# Minibinder design against a DUF2087 domain-containing protein

The target is a DUF2087 domain-containing protein from Bacillota.

Target sequence: MKEILKNFLDGNGVLTAFPAKRKMKLYALCYLAEKIGKDRVYSEAEINSLLCEWHSFGDPATLRRELYTHCFINRSPDGSKYRREQELPSVEELEKNYC

Starting binder sequence: MSRLEELIEELRRLKREIGAKNGFSSPENEEAERIWDDADHLIAYLAVLLDPKYSGVREKVKKKASERIDKLLSFKGTEFAKIAKEIKEAAKLQ

Structure prediction before any mutation:
């Protein structure tokens, strides 16, 4: 993921812009999802705080919604609890027919 | 806790309440889902505005927060419109 995203990451692996094109966007979201623990339940604030460690443009809610929309995370109806999908897609799966 | 932080926690409570009561995607709940999403984004933008790490993007985030405040204000007669007005006043003191 880092090599594919190198124009969107700084020297510390922090995402500096959210890609506009679908393919690059999905790579960026999968990269961020890899930072989320797969066996843990997070509050919305905890996910936002984690995303703020890994992006620099101050928009964690948009990233969190995109993670949810593209099936990298799930949430409770009231938005109080989030969890990562157990299995994340491979690069090959992202290039074919991912959600 | 600052006044803005208190308002953020109250907005979070209201967001969770409307989400729990109105459930999921249905035509009857479309307005509740929009309110939930606007509140959810505003909470996050306000948290970013309180974080010194994001000083370089503060004006951009203020603009996004203002847009969500205006959307919440448009739901007249709701607790969300009331708290959005208080937040608008409190956030300008940054």
């Amino acid at each position: 993921m880092k090599e594919i995203l190198k124009n969107f990451l700084d020297g510390n692996g922090v995402l500096t812009a959210f890609p506009a094109k679908r393919k690059m966007k999905l790579y960026a979201l999968c990269y961020l999802a890899e930072k989320i623990g797969k066996d843990r339940v997070y509050s919305e604030a905890e996910i936002n705080s984690l995303l703020c460690e890994w992006h620099s443009f101050g928009d964690p809610a948009t990233l969190r919604r995109e993670l949810y929309t593209h099936c990298f995370i799930n949430r409770s109806p009231d938005g109080s609890k989030y969890r990562r999908e157990q299995e994340l897609p491979s690069v090959e799966e992202l290039e074919k027919n991912y959600c | 806790m600052s006044r803005l932080e208190e308002l953020i926690e109250e907005l979070r409570r209201l967001k969770r309440e409307i989400g729990a009561k109105n459930g999921f995607s249905s035509p009857e709940n479309e307005e509740a889902e929009r309110i939930w999403d606007d509140a959810d984004h505003l909470i996050a933008y306000l948290a970013v505005l309180l974080d010194p790490k994001y000083s370089g993007v503060r004006e951009k985030v203020k603009k996004k927060a203002s847009e969500r405040i205006d959307k919440l204000l448009s739901f007249k007669g709701t607790e969300f419109a009331k708290i959005a007005k208080e937040i608008k006043e409190a956030a300008k003191l940054q």

All structures and binding effects described here are computed predictions, not measurements.

1. The first variant makes I43H and Y54V in the starting binder, for a large predicted loss. His43 gains a hydrogen bond to target Glu44, but Val54 loses the tyrosine's packing and hydrogen bond at target Cys52, and binder Arg12 lets go of Glu44. Valine may be too short, or histidine too polar for an isoleucine site. The starting design remains the current lead.

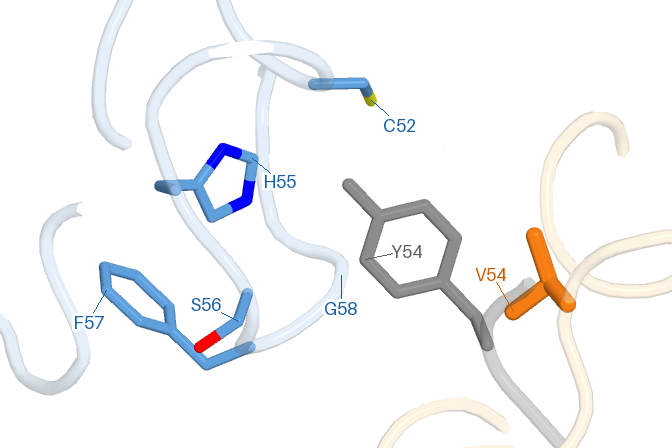
Y54V near target Cys52, Phe57 and Gly58, with the old side chain in gray, the new one in orange and target residues in blue. Dashes in these pictures mark polar contacts in a single prediction; the text goes by what most predictions agree on, which may be fewer bonds.

2. R12E with F24L is expected to enhance affinity. Phe24 rested against target Pro77, whereas Leu24 lies against target Arg75 and Asp78 and forms a backbone-to-backbone hydrogen bond with Pro77. Binder Ser25, Glu33 and Tyr45 gain polar contacts with target Tyr68, Arg75 and Thr62, respectively, though binder Asp37 loses its salt bridge to target Arg65. Glu12 trades a salt bridge with target Glu44 for a like-charge approach, so a better-seated loop around Leu24 is the likelier explanation. Both changes are carried forward.

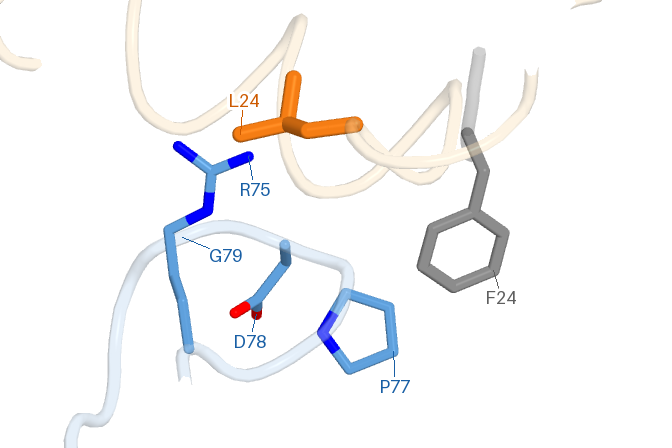
F24L beside target Arg75, Pro77, Asp78 and Gly79.

3. R16Y and K71E give a predicted loss. Arg16 has no stable partner in the current lead, while Tyr16 hydrogen-bonds to target Glu44 and touches target Ser80. Position 71 makes no lasting contact with either charge. The contacts do not explain the loss, and neither change is kept.

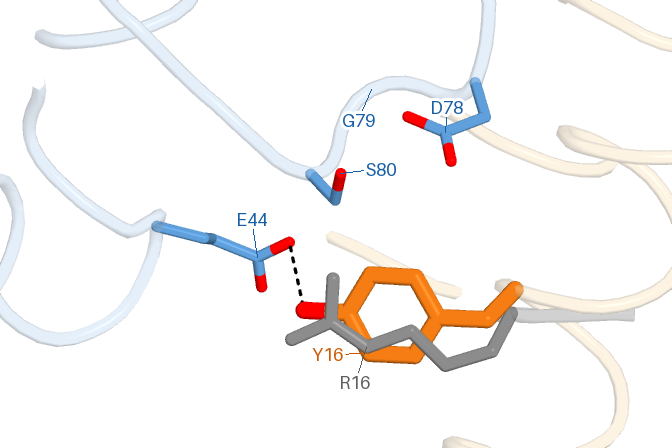
R16Y with target Glu44, Asp78, Gly79 and Ser80.

4. Combining D37E and Y54I is expected to reduce affinity sharply. The longer Glu37 reaches target Arg65 for packing and a salt bridge. However, Ile54 gives up the tyrosine's contact with target Gly58, and binder His41 loses a hydrogen bond to target Thr62. Those losses may outweigh the new charge pair, and the variant is dropped.

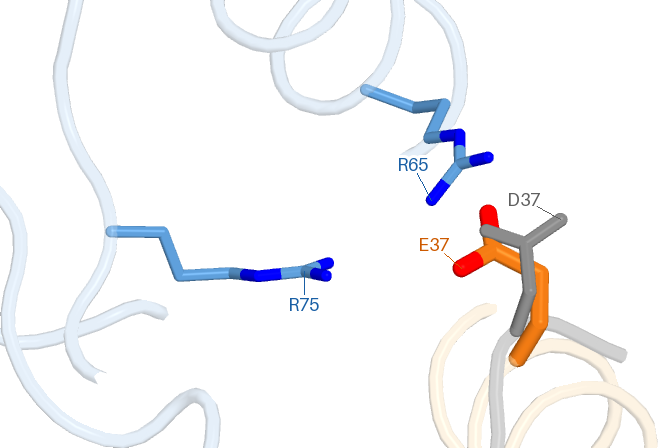
D37E alongside target Arg65 and Arg75.

5. E12R and R16Y leave predicted affinity about the same. Arg12 restores its salt bridge to target Glu44, while Tyr16 hydrogen-bonds to that residue and lies along the target's Asp78 to Ser80 stretch. Other contacts return, but the three polar contacts gained by binder Ser25, Glu33 and Tyr45 in variant 2 disappear. The exchange appears to be even, and the current lead stands.

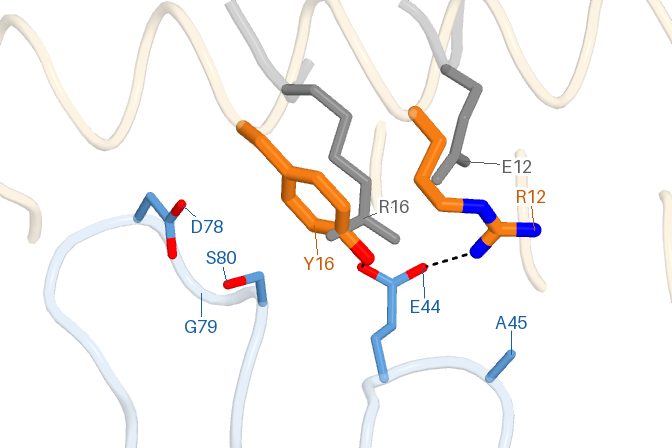
R16Y and E12R near target Glu44, Asp78 and Ser80.

6. L24P with K64M brings a large predicted loss. Pro24 keeps none of leucine's contacts with target Arg75, Pro77 and Asp78, and binder Ser25 and Glu33 lose their bonds to target Tyr68 and Arg75. Met64 touches target Asp59 but cannot make the lysine's salt bridge. Proline's rigid backbone may distort the loop, although the lost charge could also matter. Both changes are discarded.

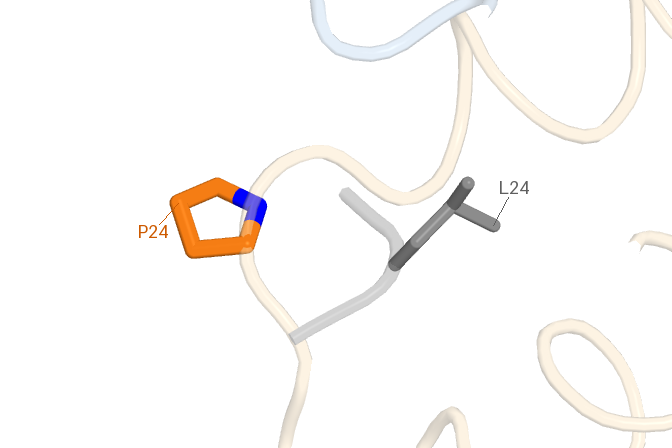
L24P, with the old binder laid onto the new pose and no target residue close enough to draw.

7. L24K and D37N are expected to reduce affinity greatly. Lys24 loses leucine's packing and its backbone bond to target Pro77, and binder Ser25 parts from target Tyr68. Asn37 only grazes target Arg65, as the aspartate did. Position 24 is the stronger suspect, perhaps because a positive side chain is unwelcome beside target Arg75. The current lead is unchanged.

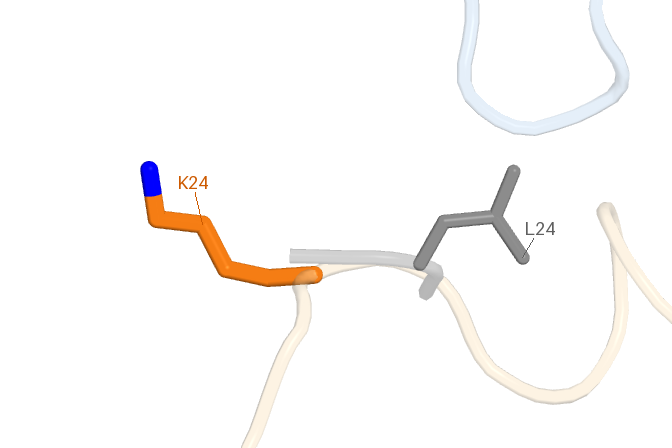
L24K, with the old binder overlaid on the new pose and no target residue near enough to show.

8. The pair K15H and H41Y produces a large predicted loss. His15 makes a hydrogen bond to target Glu44 where lysine made a salt bridge. Tyr41 still sits against target Ala61 and Thr62 and now bonds to target Arg65, but histidine's hydrogen bonds to Thr62 are gone, as is binder Glu33's bridge to Arg65. The larger ring may fit poorly, and the weaker pairing at position 15 may add to the cost. Neither is retained.

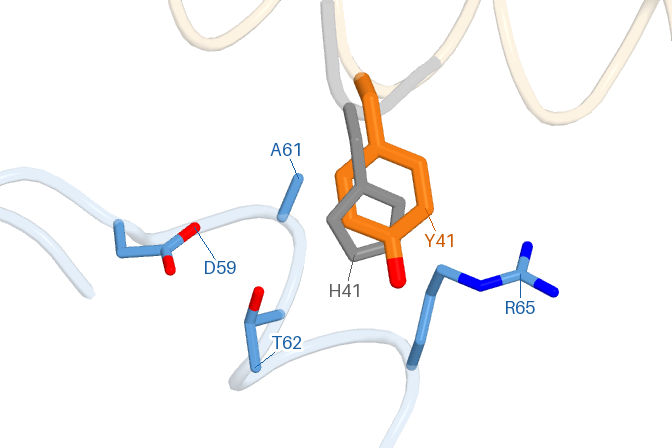
H41Y among target Asp59, Ala61, Thr62 and Arg65.

9. With R16N and L24P, the predicted loss is large. Asn16, like the arginine, has no steady partner. Pro24 touches target Asp78 and Gly79, but lacks leucine's contact with target Arg75 and its backbone hydrogen bond to target Pro77. This suggests that touching the target loop is not enough without the geometry leucine allows. The variant is set aside.

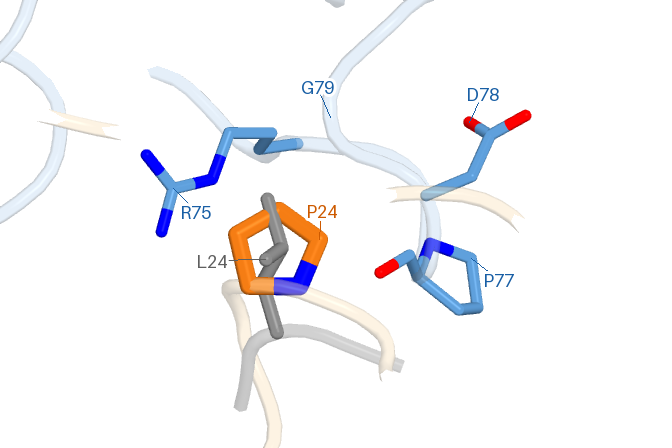
L24P beside target Arg75, Pro77, Asp78 and Gly79.

10. W36Q and Y45W are expected to reduce affinity severely. In the current lead, Trp36 covers target Gly79, while Tyr45 hydrogen-bonds to target Asp59 and Thr62. The variant cannot be placed reliably on the target, so its contacts are unknown. Removing either the broad ring at position 36 or the hydroxyl at position 45 could be responsible, and both original residues stay.

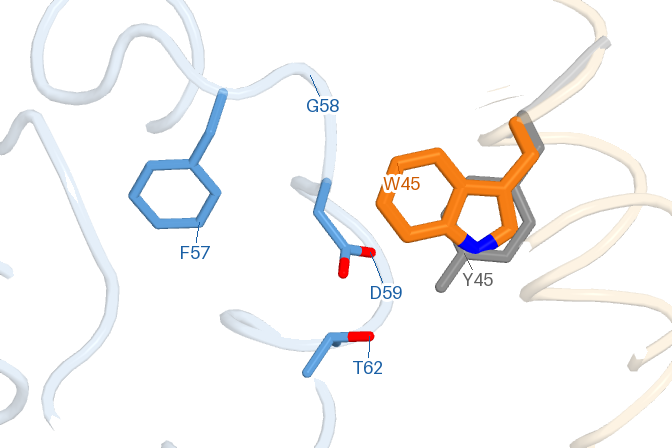
Y45W laid onto the earlier design's pose, with target Phe57, Gly58, Asp59 and Thr62.

11. S25D with V57I yields a predicted gain. Asp25 keeps serine's hydrogen bond to target Tyr68 and adds a salt bridge to target Arg75, while binder Asp37 regains its bridge to target Arg65. Ile57 rests on target Phe57 as valine did. Better charge matching with these arginines plausibly outweighs the contacts lost from binder Tyr45 to target Thr62 and from binder Tyr54 to target Gly58, though isoleucine may also contribute. This variant becomes the current lead.

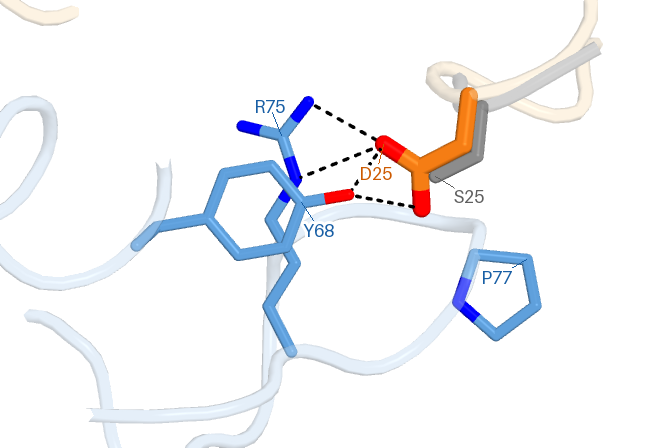
S25D with target Tyr68, Arg75 and Pro77.

12. E6R and R16Y are expected to reduce affinity. Position 6 makes no stable contact before or after. Tyr16 reaches target Glu44 and Ser80, which the arginine does not hold, and binder Asp25 adds packing against target Tyr68. Nothing in these contacts accounts for the decline, and the changes are dropped.

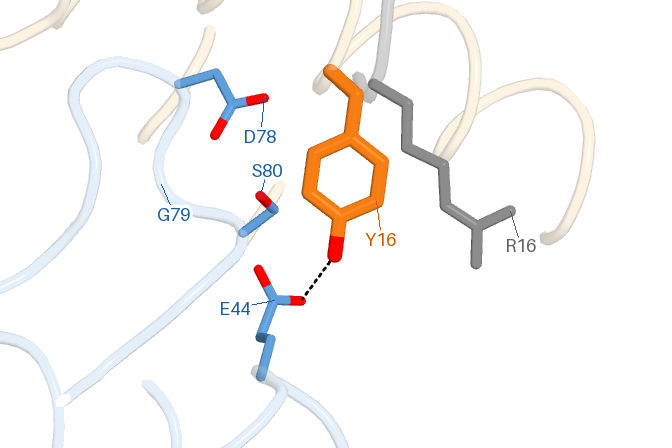
R16Y near target Glu44 and the Asp78 to Ser80 stretch.

13. Pairing R16Y with V48L results in a predicted loss. Tyr16 engages target Glu44 and Ser80, and Leu48 extends valine's contact with target Gly58 to Pro60. Meanwhile, binder Ile57 comes away from target Phe57. The bulkier leucine may disturb that hydrophobic contact, and the current lead is kept.

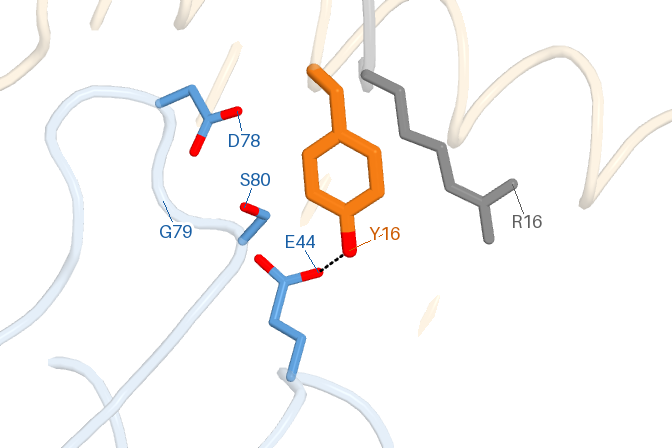
R16Y alongside target Glu44, Asp78, Gly79 and Ser80.

14. R16Y and E33N lead to a large predicted loss. Tyr16 again meets target Glu44 and Ser80, while the shorter, neutral Asn33 loses glutamate's salt bridges to target Arg65 and Arg75. The drop is steeper than with other Tyr16 variants, which points toward Asn33, but asparagine's poor fit in helices could matter more than the missing bridges. Neither change is adopted.

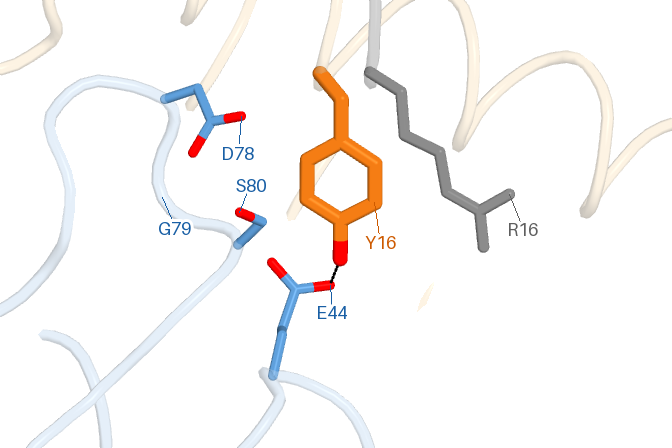
R16Y shown with target Glu44, Gly79 and Ser80.

15. E12R plus V48L is expected to reduce affinity. Arg12 gains a salt bridge to target Glu44, and Leu48 touches target Gly58 much as valine does. Binder Ile57 again loses target Phe57. That loss appears in both Leu48 variants, supporting the idea that the smaller valine fits better. The current lead holds.

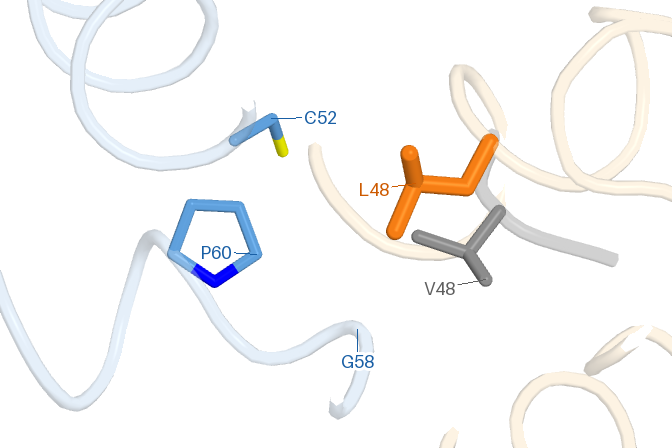
V48L near target Cys52, Gly58 and Pro60.

16. A20V and Y54R give a predicted loss. Val20 settles against target Asp78, which alanine only brushed. Tyr54 makes just glancing contact with target Cys52 and Gly58 in the current lead, and Arg54 skims Cys52 alone. These small differences leave the result unexplained, and the variant is not kept.

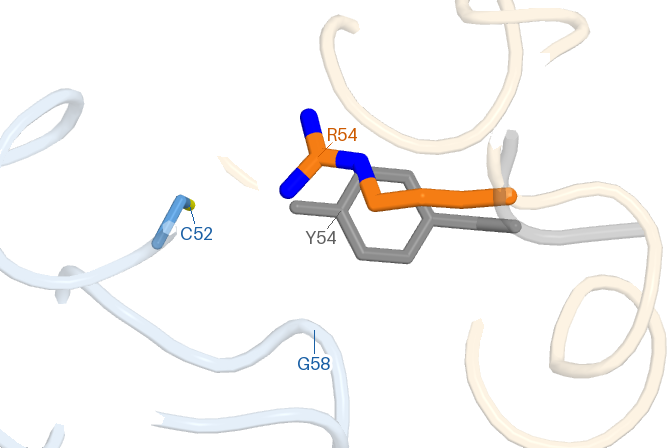
Y54R beside target Cys52 and Gly58.

17. G19K together with W36M is expected to reduce affinity steeply. Gly19 lies at the edge of target Pro77 and Asp78, and Trp36 rests on target Gly79. The variant has no dependable modelled pose. Lysine may crowd this target loop, or methionine may fail to replace the flat ring; the similar result in variant 10 hints that Trp36 matters. Both changes are rejected.

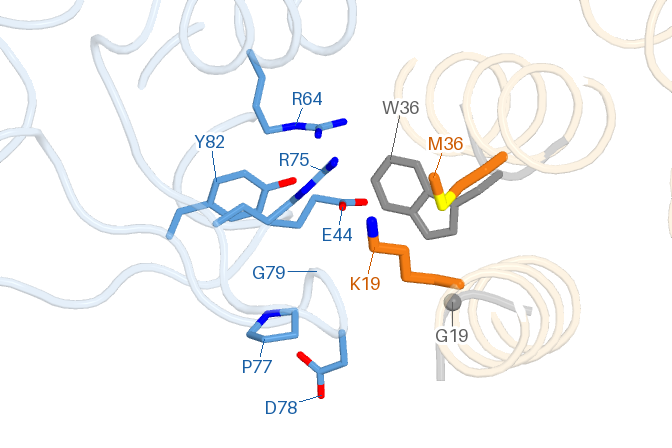
W36M and G19K with target residues including Arg75, Pro77, Asp78 and Gly79.

18. E12R and A47D make no appreciable difference to predicted affinity. Neither position holds a steady target contact before or after, so the bridge from binder Arg12 to target Glu44 does not form in every variant. Both sites seem tolerant of these charges, and the current lead stays.

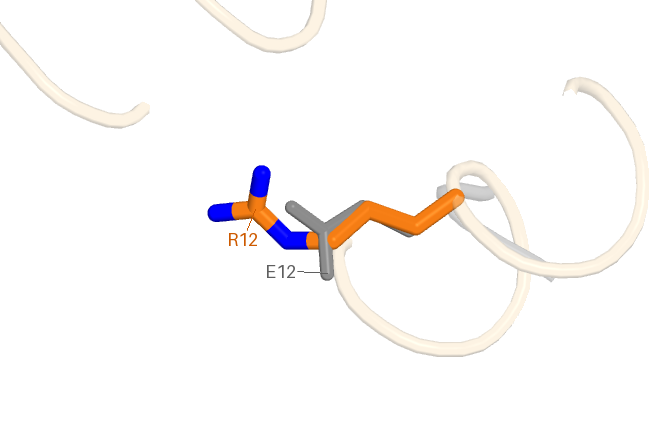
E12R, with no target residue close enough to draw.

19. With N22Y and E33A, predicted affinity is essentially unchanged. Tyr22 loses asparagine's faint contact with target Pro77 and Asp78, and Ala33 gives up the salt bridges to target Arg65 and Arg75. Unless Tyr22 compensates in some unseen way, those bridges appear dispensable. Alanine favors helices, which may explain the contrast with Asn33. The changes are not carried forward.

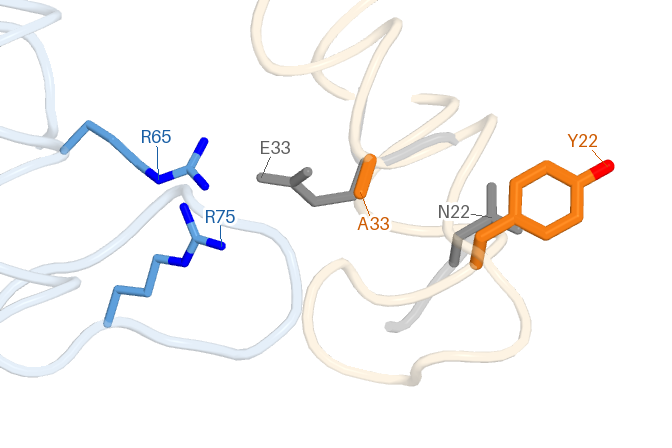
E33A and N22Y with target Arg65 and Arg75.

The best design is variant 11, which carries R12E, F24L, S25D and V57I. It shows a large predicted gain over the start, and its interface is modelled with confidence.

Final binder sequence: MSRLEELIEELERLKREIGAKNGLDSPENEEAERIWDDADHLIAYLAVLLDPKYSGIREKVKKKASERIDKLLSFKGTEFAKIAKEIKEAAKLQ

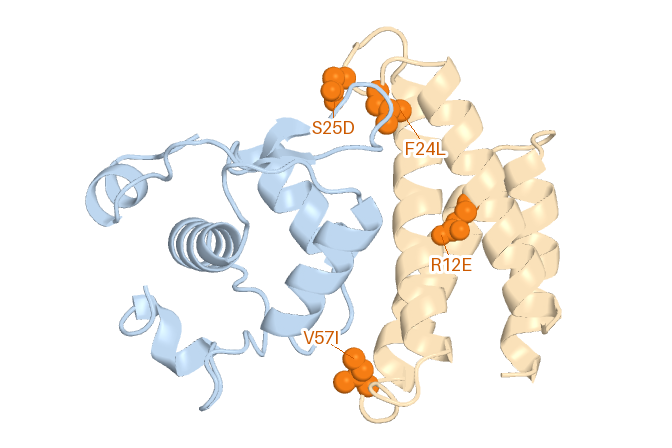
The final complex, with the target in pale blue, the binder in pale orange and side chains that differ from the start as orange spheres.

The predictions favor a binder that fits closely around the target's Arg75 to Gly79 segment, with leucine at binder position 24 and the broad ring of tryptophan at 36. They also favor acidic side chains facing the target's arginines: binder Asp25 pairs with Arg75, Asp37 with Arg65 and Asp40 with Arg64. Binder Glu33 joins this network but appears replaceable by alanine, and binder Lys15 supplies a positive partner for target Glu44.

Further along the interface, the favored design uses hydrogen-bonding rings, with binder His41 at target Thr62 and binder Tyr45 at target Asp59. Compact hydrophobic side chains complete it, with binder Val48 against target Gly58 and binder Ile57 against target Phe57.

Because changes come in pairs, individual preferences remain inferences. The predictions disfavor proline or lysine at binder position 24, asparagine at 33, leucine at 48, and replacement of Trp36 or Tyr54, even though the latter ends with little target contact. Extra contacts alone are a poor guide: binder Tyr16 adds them every time and never accompanies a predicted gain.